The target is a YraN family protein from Brevundimonas, and the sequence shown may be just one domain of it.

Target sequence: MRCPPDHLPEPRAAQRAARSRKGLNARKQGHQGEWLAALYLMAKGYQILGFRLKTPQAEIDLLARKGSILAVVEVKRRQSPELALMALSSDQQERLLNAGNRIVRTRPSLQKLEPRLDLIALSPGRLPRHLKGLTTTQGTAF

The site combines a largely hydrophobic helix face (W35, A38, L39, M42), a neighbouring strand (Q47 to L53) and a loop around R107. The binder is a 65-residue minibinder that meets it with two helices joined by a loop.

Starting design: MDAIDAFFDAFKSFMDDLYKRNSNWDLDDDDDDDRLDEILKRNIEETRRMRLYIRLFLRRLLRRD

Computed backbone of the complex, before any changes:
Amino acid sequence: MRCPPDHLPEPRAAQRAARSRKGLNARKQGHQGEWLAALYLMAKGYQILGFRLKTPQAEIDLLARKGSILAVVEVKRRQSPELALMALSSDQQERLLNAGNRIVRTRPSLQKLEPRLDLIALSPGRLPRHLKGLTTTQGTAF
Amino acid sequence: MDAIDAFFDAFKSFMDDLYKRNSNWDLDDDDDDDRLDEILKRNIEETRRMRLYIRLFLRRLLRRD
């Protein structure tokens, strides 16, 4: 390996700054979608109870509350809301709803809330689309 | 100072604080139910304050000169 070249910090600092900026931009894009979804929910009257929560059943992008509803919210970035909905598999839907059910069963301050699985679809050039009440039983009786 | 920049800074701080508080849910200790309930109460209160701030900020924008 070469000696530490303190006498040439400017070119390496510029290169490190450029590479760090690319890495930061990638992380920003991943976080900015979820932040937009959180802001959108709060404008609609939701309280944000959690962000990127790790549970034994699933990782929850956003956990939010409005009235008696506990919304377990998945955020998907796709070219259209239809593609975002198609990207949310039935297995993921089941795990997310199971996570919400466990949260209400195990948290005294949340016991009276009804868990609901929601999707926020983020598509280029469109406002967020909030799809409420996705169900693993296809939105009908068992 | 630009009101839009101030709002964005406040919202960023709110999201960062929310994330930091929620990292305690990564602990393996299921016996910390009281601590988790306090975190949830704090998140509820801070969200209420931010929602009020959002409402006031939007009212200011809609009432522009």

All structures and outcomes here are computed, so each verdict reflects a prediction rather than an experiment. Each mutant is made from, and compared with, the best design so far, called the incumbent. Replacements always refer to the binder.

## Mutant 1

With D33->E and L36->K in helix 2, computed binding is essentially unchanged. Glutamate keeps aspartate's salt bridge to the target's R107 and adds a backbone hydrogen bond. Lysine lies against R107 as leucine did, but brings a like charge close. Gain and cost may cancel, and the starting design remains the incumbent.

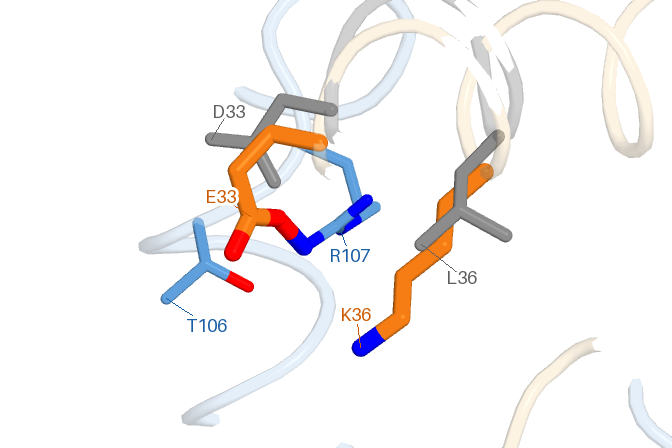
D33->E and L36->K beside the target's T106 and R107, with old side chains gray, new ones orange and target residues blue. In every panel, a dashed line is a polar contact in that particular model; the text follows the consensus of the predictions, so the two can differ.

## Mutant 2

F7->Y in helix 1, with L40->R and R51->N in helix 2, is predicted to weaken binding greatly. No reliable bound arrangement emerges. In the incumbent, these positions touch the target's L39, L49 and L110, and M42 and G45, respectively. Putting arginine between leucines is plausibly costly, though it is not tested alone.

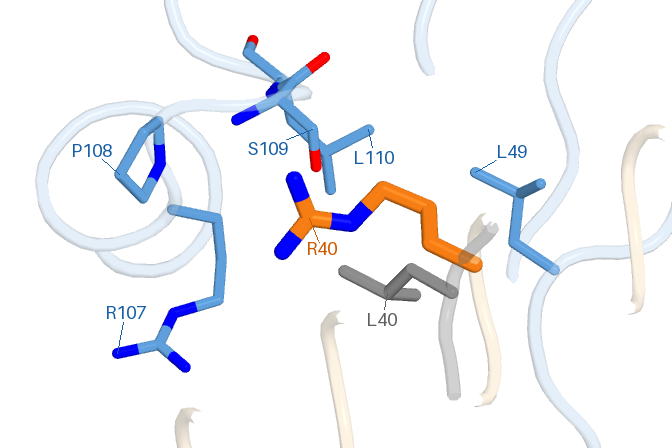
L40->R overlaid on the earlier pose, near the target's L49 and R107 to L110.

## Mutant 3

Computed binding goes up with D37->E, T47->S and R51->Q, all in helix 2. Aspartate hardly reached the target's loop, whereas the longer glutamate rests on P108 and hydrogen-bonds to S109 and its backbone. Serine gives up threonine's contact with the target's M42 but keeps the hydrogen bond to the I48 backbone. Glutamine trades arginine's bond to the M42 backbone for bonds to those of G45 and Y46.

The new polar contacts probably help, although the credit cannot be divided. All three replacements pass into the new incumbent.

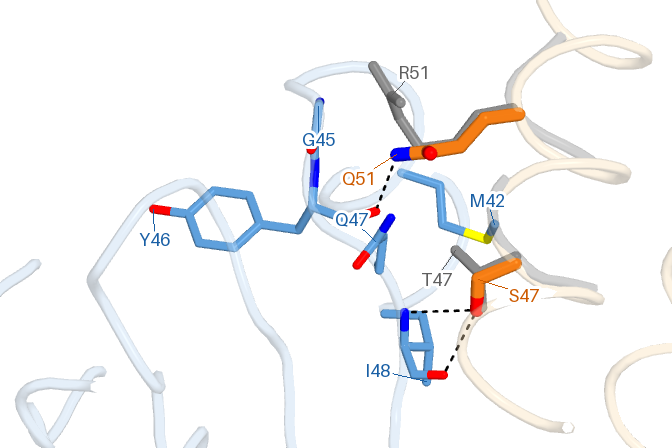
R51->Q and T47->S beside the target's M42 and G45 to I48.

## Mutant 4

D26->L in the loop and I54->P in helix 2 have a strongly negative predicted effect. The binder's placement becomes uncertain. Aspartate lay against the target's K54, and isoleucine against L39 and M42. Proline lacks a backbone NH and may distort the helix, which makes it the likelier culprit.

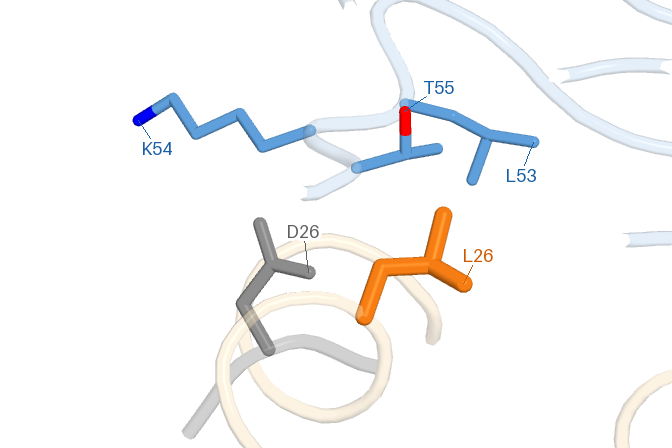
D26->L overlaid on the earlier pose, near the target's L53, K54 and T55.

## Mutant 5

N22->I in helix 1 and D26->K in the loop are predicted to strengthen binding. Isoleucine loses asparagine's hydrogen bond to the target's L49 backbone but stays against L53, a suitable partner for a hydrophobic side chain. Lysine drops the contact with the target's K54 and finds no lasting substitute.

Elsewhere, the binder's I44 reaches the target's R65, and its Q51 adds hydrogen bonds to Q47 and the M42 backbone. The benefit may therefore be partly indirect. This mutant becomes the incumbent, with both replacements carried forward.

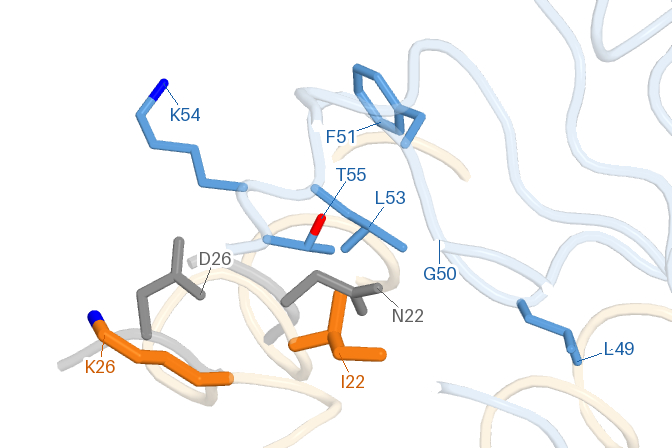
N22->I and D26->K near the target's L49 to F51 and L53 to T55.

## Mutant 6

Computed binding goes down sharply with L18->V in helix 1 and E37->K and S47->K in helix 2. The complex cannot be modelled with confidence. The incumbent's E37 forms a salt bridge with the target's R107, so reversing its charge probably brings repulsion. Valine may also fall short of the target's I48 and F51, while lysine may crowd serine's place by Q47.

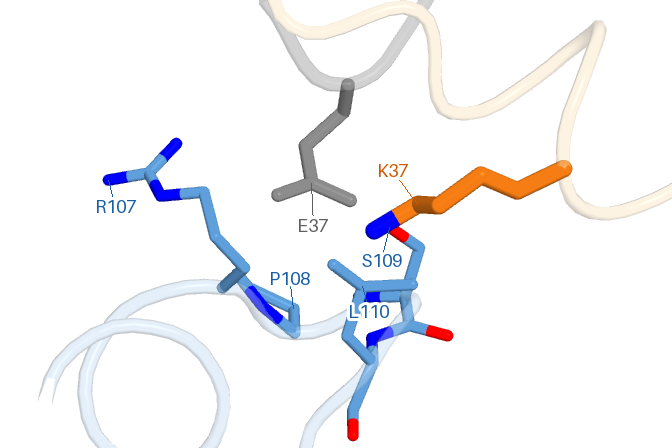
E37->K overlaid on the earlier pose, near the target's R107 to L110.

## Mutant 7

For K12->L in helix 1, with L40->V and Q51->Y in helix 2, the predicted effect is strongly negative. There is no dependable pose to inspect. Lysine rested on the target's W35, and leucine on R107 and L110. Tyrosine is unlikely to reproduce glutamine's hydrogen bonds, though the other replacements may contribute.

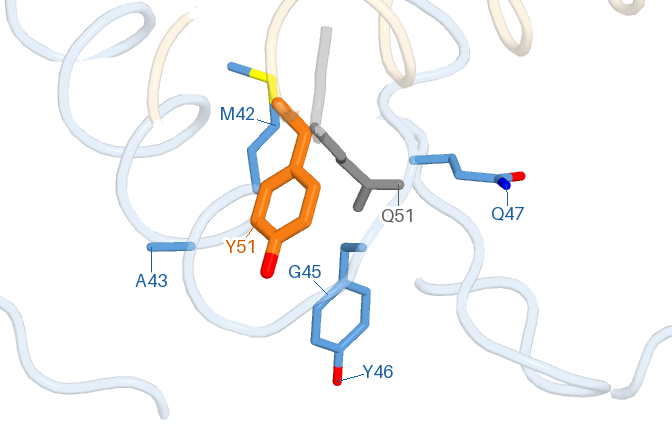
Q51->Y near the target's M42, A43 and G45 to Q47.

## Mutant 8

K12->R and Y19->A in helix 1, plus L36->H in helix 2, are predicted to weaken binding. They keep their respective target partners, W35, F51 and R107, and histidine even adds a hydrogen bond. However, alanine offers F51 much less surface than tyrosine, and contacts with the target's R65 and Q47 disappear elsewhere. Either change could outweigh the added bond.

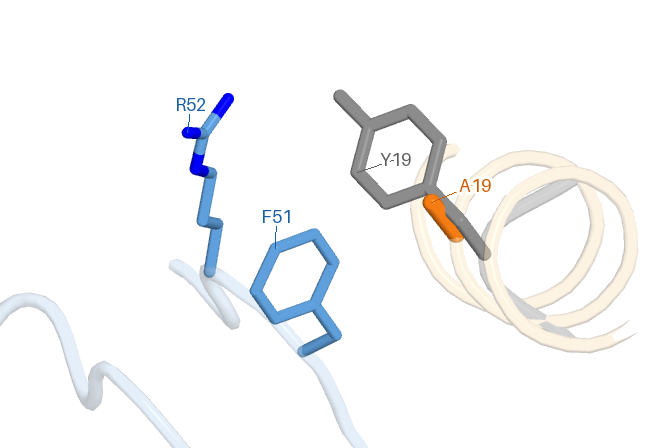
Y19->A beside the target's F51 and R52.

## Mutant 9

K12->A in helix 1, with M50->V and Q51->V in helix 2, sends computed binding far down. Alanine still touches the target's W35, and both valines touch M42. The clearest loss is at binder position 51, where valine's side chain cannot hydrogen-bond to the target's Q47 or the nearby backbone. Smaller side chains at 12 and 50 may add to the cost.

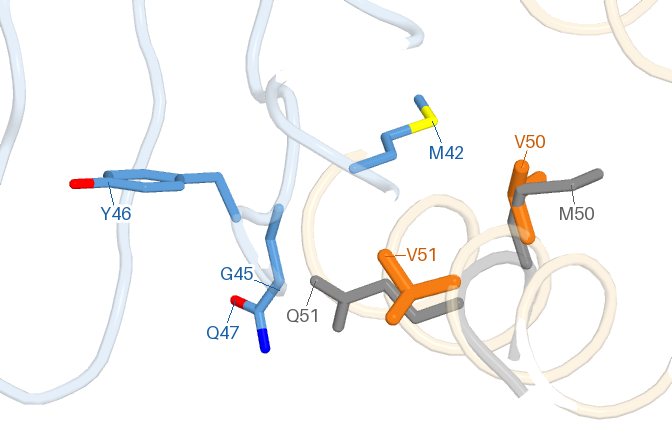
Q51->V and M50->V beside the target's M42 and G45 to Q47.

## Mutant 10

The predicted effect of M15->K in helix 1, L27->H in the loop and D33->H in helix 2 is negative. The binder shifts. Lysine keeps methionine's contacts with the target's W35 and F51 but loses A38, perhaps because a charge suits this hydrophobic patch poorly. H33 exchanges the salt bridge to the target's R107 for contact with P108, and position 27 only grazes the target either way.

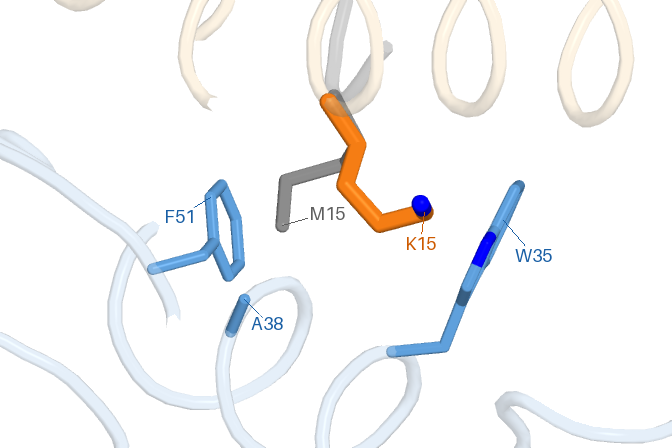
M15->K beside the target's W35, A38 and F51.

## Mutant 11

Computed binding goes down with W25->Y in the loop and I54->M in helix 2. Tryptophan had no stable target contact, and tyrosine only brushes R107. Methionine keeps the target's L39 and M42 and adds A43. The binder's E37 loses the target's P108, but the contacts do not clearly explain the decline.

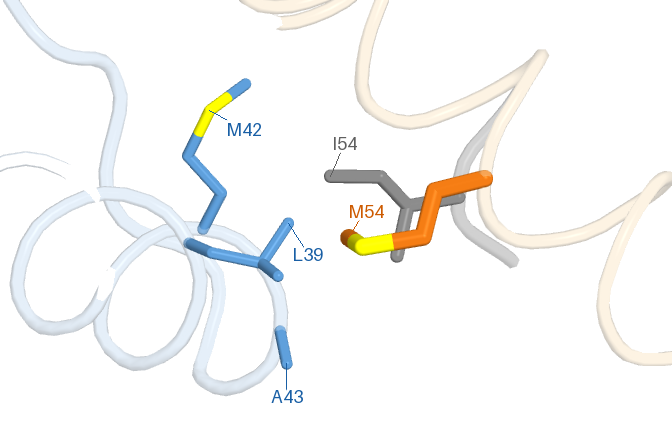
I54->M beside the target's L39, M42 and A43.

## Mutant 12

L27->Y in the loop and L40->K in helix 2 are predicted to weaken binding substantially. No convincing complex results. The binder's L27 scarcely met the target, whereas L40 lay against the target's R107 and L110. Suspicion falls on position 40, since arginine, valine and now lysine there all accompany large losses, though never alone.

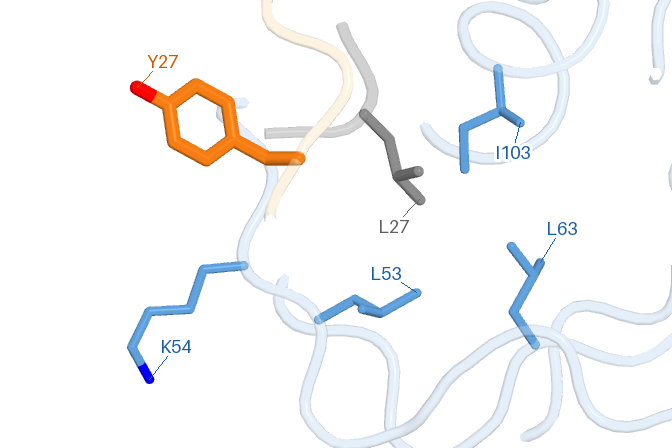
L27->Y overlaid on the earlier pose, near the target's L53, K54, L63 and I103.

## Mutant 13

With Y19->F in helix 1 and E37->Y and N43->D in helix 2, computed binding goes down steeply. The predicted pose is unreliable. Phenylalanine preserves a ring for the target's F51, but tyrosine removes the charge that paired with R107. Aspartate also lacks the amide NH2 with which asparagine probably bonded to the target's L49 backbone.

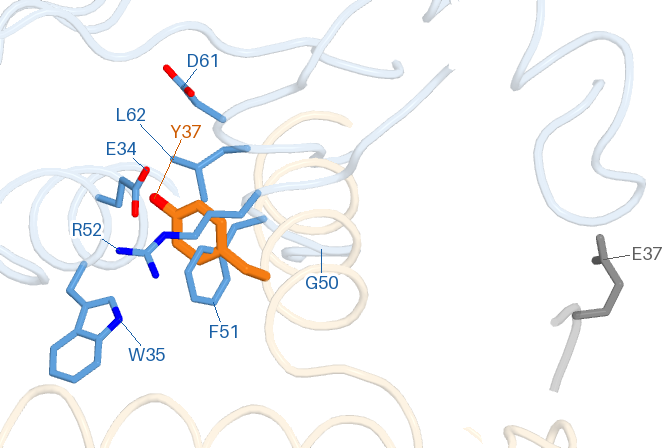
E37->Y shown with the target's E34, W35, G50 to R52, D61 and L62.

## Mutant 14

L18->H and Y19->T in helix 1, with I54->L in helix 2, have a large negative predicted effect. Histidine hydrogen-bonds to the target's I48 backbone but loses G50 and F51, and threonine hardly reaches F51. Leucine keeps the target's L39 and M42 and adds A43. Uncovering F51 is a plausible cause, alongside lost contacts with the target's R65 and Q47.

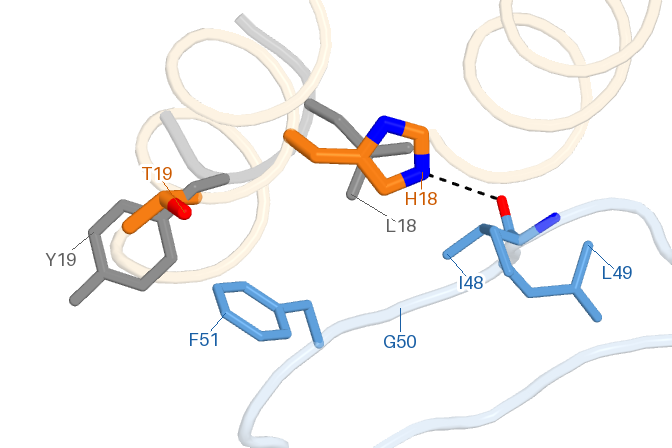
L18->H and Y19->T beside the target's I48 to F51, with the old binder overlaid on the new pose.

## Mutant 15

L36->I and S47->H, both in helix 2, are predicted to weaken binding severely. The binder finds no well-defined position. Isoleucine is a modest change beside the target's R107, but histidine is much bulkier than the serine that bonded to the I48 backbone. As with lysine at position 47, crowding is a reasonable guess.

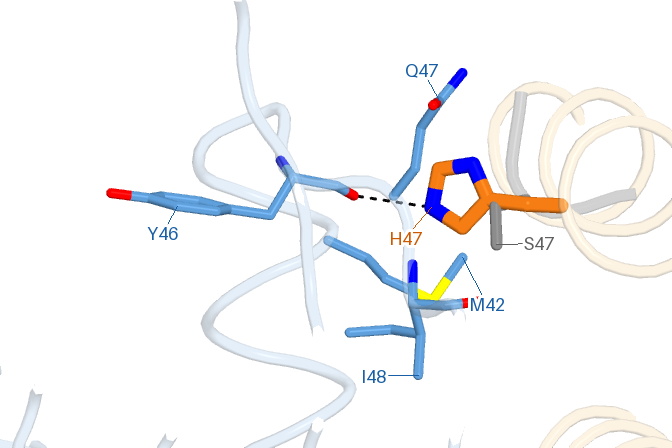
S47->H near the target's M42 and Y46 to I48.

## Mutant 16

L18->M in helix 1 and W25->Y in the loop leave computed binding about level. Methionine keeps the target's I48 and G50 but loses F51, so that contact alone seems dispensable, perhaps because the binder's M15 and Y19 still cover the ring. Position 25 makes no lasting target contact before or after. The incumbent stays.

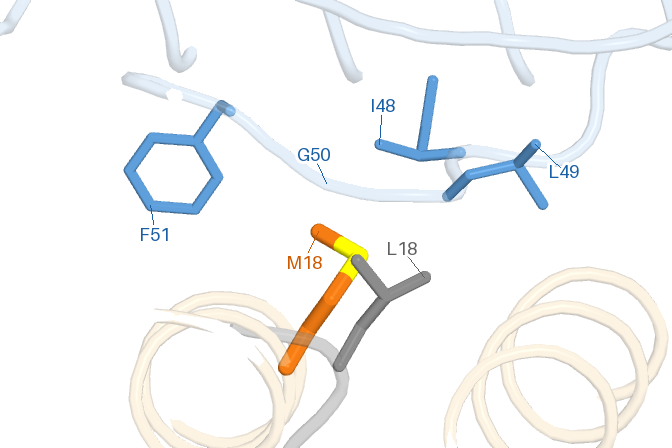
L18->M beside the target's I48 to F51.

## Mutant 17

The predicted effect of R48->K and I54->M in helix 2 is neutral, so neither is kept. Lysine touches the target's Q47 as arginine did, and methionine again adds A43. Both replacements of mutant 11 have now been tolerated with other partners, so neither alone clearly explains that decline.

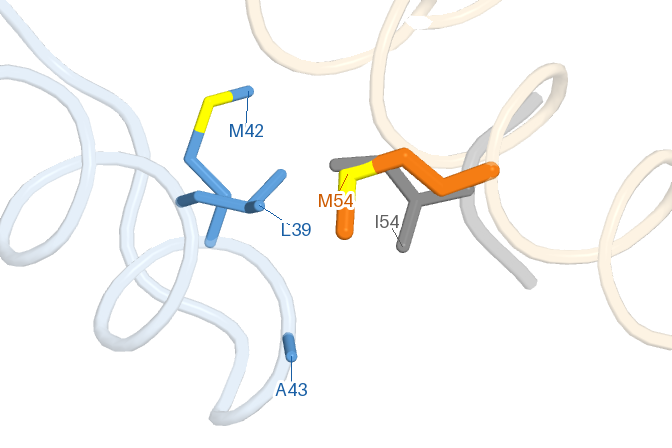
I54->M beside the target's L39, M42 and A43.

## Mutant 18

Computed binding goes down heavily with F14->A in helix 1, D28->Y in the loop and I54->Y in helix 2. No trustworthy pose remains. Alanine removes a ring that lay on the target's M42, and tyrosine may be too bulky for isoleucine's place by L39 and M42. The binder's D28 had no stable target contact to lose.

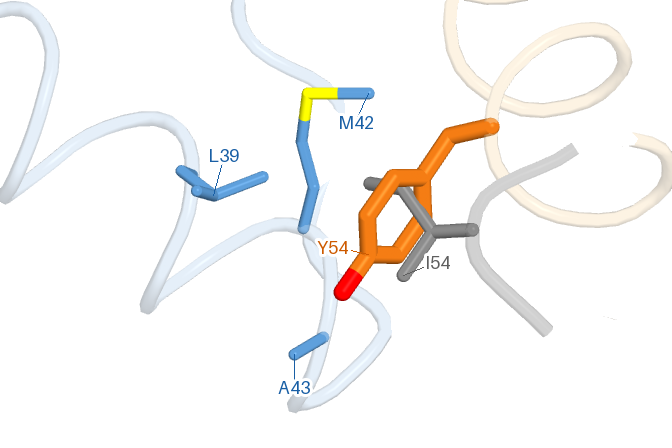
I54->Y near the target's L39, M42 and A43.

## What the predictions favor

The best design overall is mutant 5, which carries N22->I, D26->K, D37->E, T47->S and R51->Q. Its interface is modelled confidently, and its predicted binding is far stronger than the starting design's.

Final design: MDAIDAFFDAFKSFMDDLYKRISNWKLDDDDDDDRLEEILKRNIEESRRMQLYIRLFLRRLLRRD

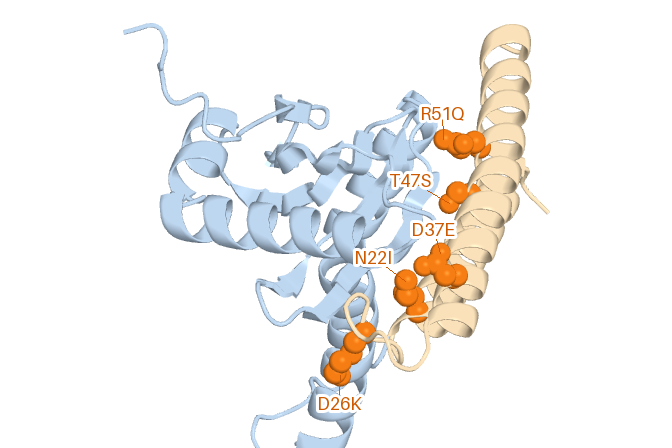
The final complex, with the target pale blue, the binder pale orange and side chains that differ from the start as orange spheres.

Because replacements came in groups, preferences at single positions are inferences. The predictions favor hydrophobic cover for the target's W35, A38, L39 and M42, supplied by the binder's F7, F11, F14, M15, M50 and I54. Along the target's strand, they favor leucine or methionine at binder position 18, an aromatic ring at 19 and isoleucine at 22.

Helix 2 adds the polar contacts. The binder's N43, small S47 and Q51 hydrogen-bond to exposed target backbone, while acids at 33 and 37 pair with the target's R107, and L40 covers L110. The predictions argue against positive charge at binder positions 15, 37 and 40, bulk at 47, losing the amide at 51, small side chains at 14 and 19, and proline or tyrosine at 54.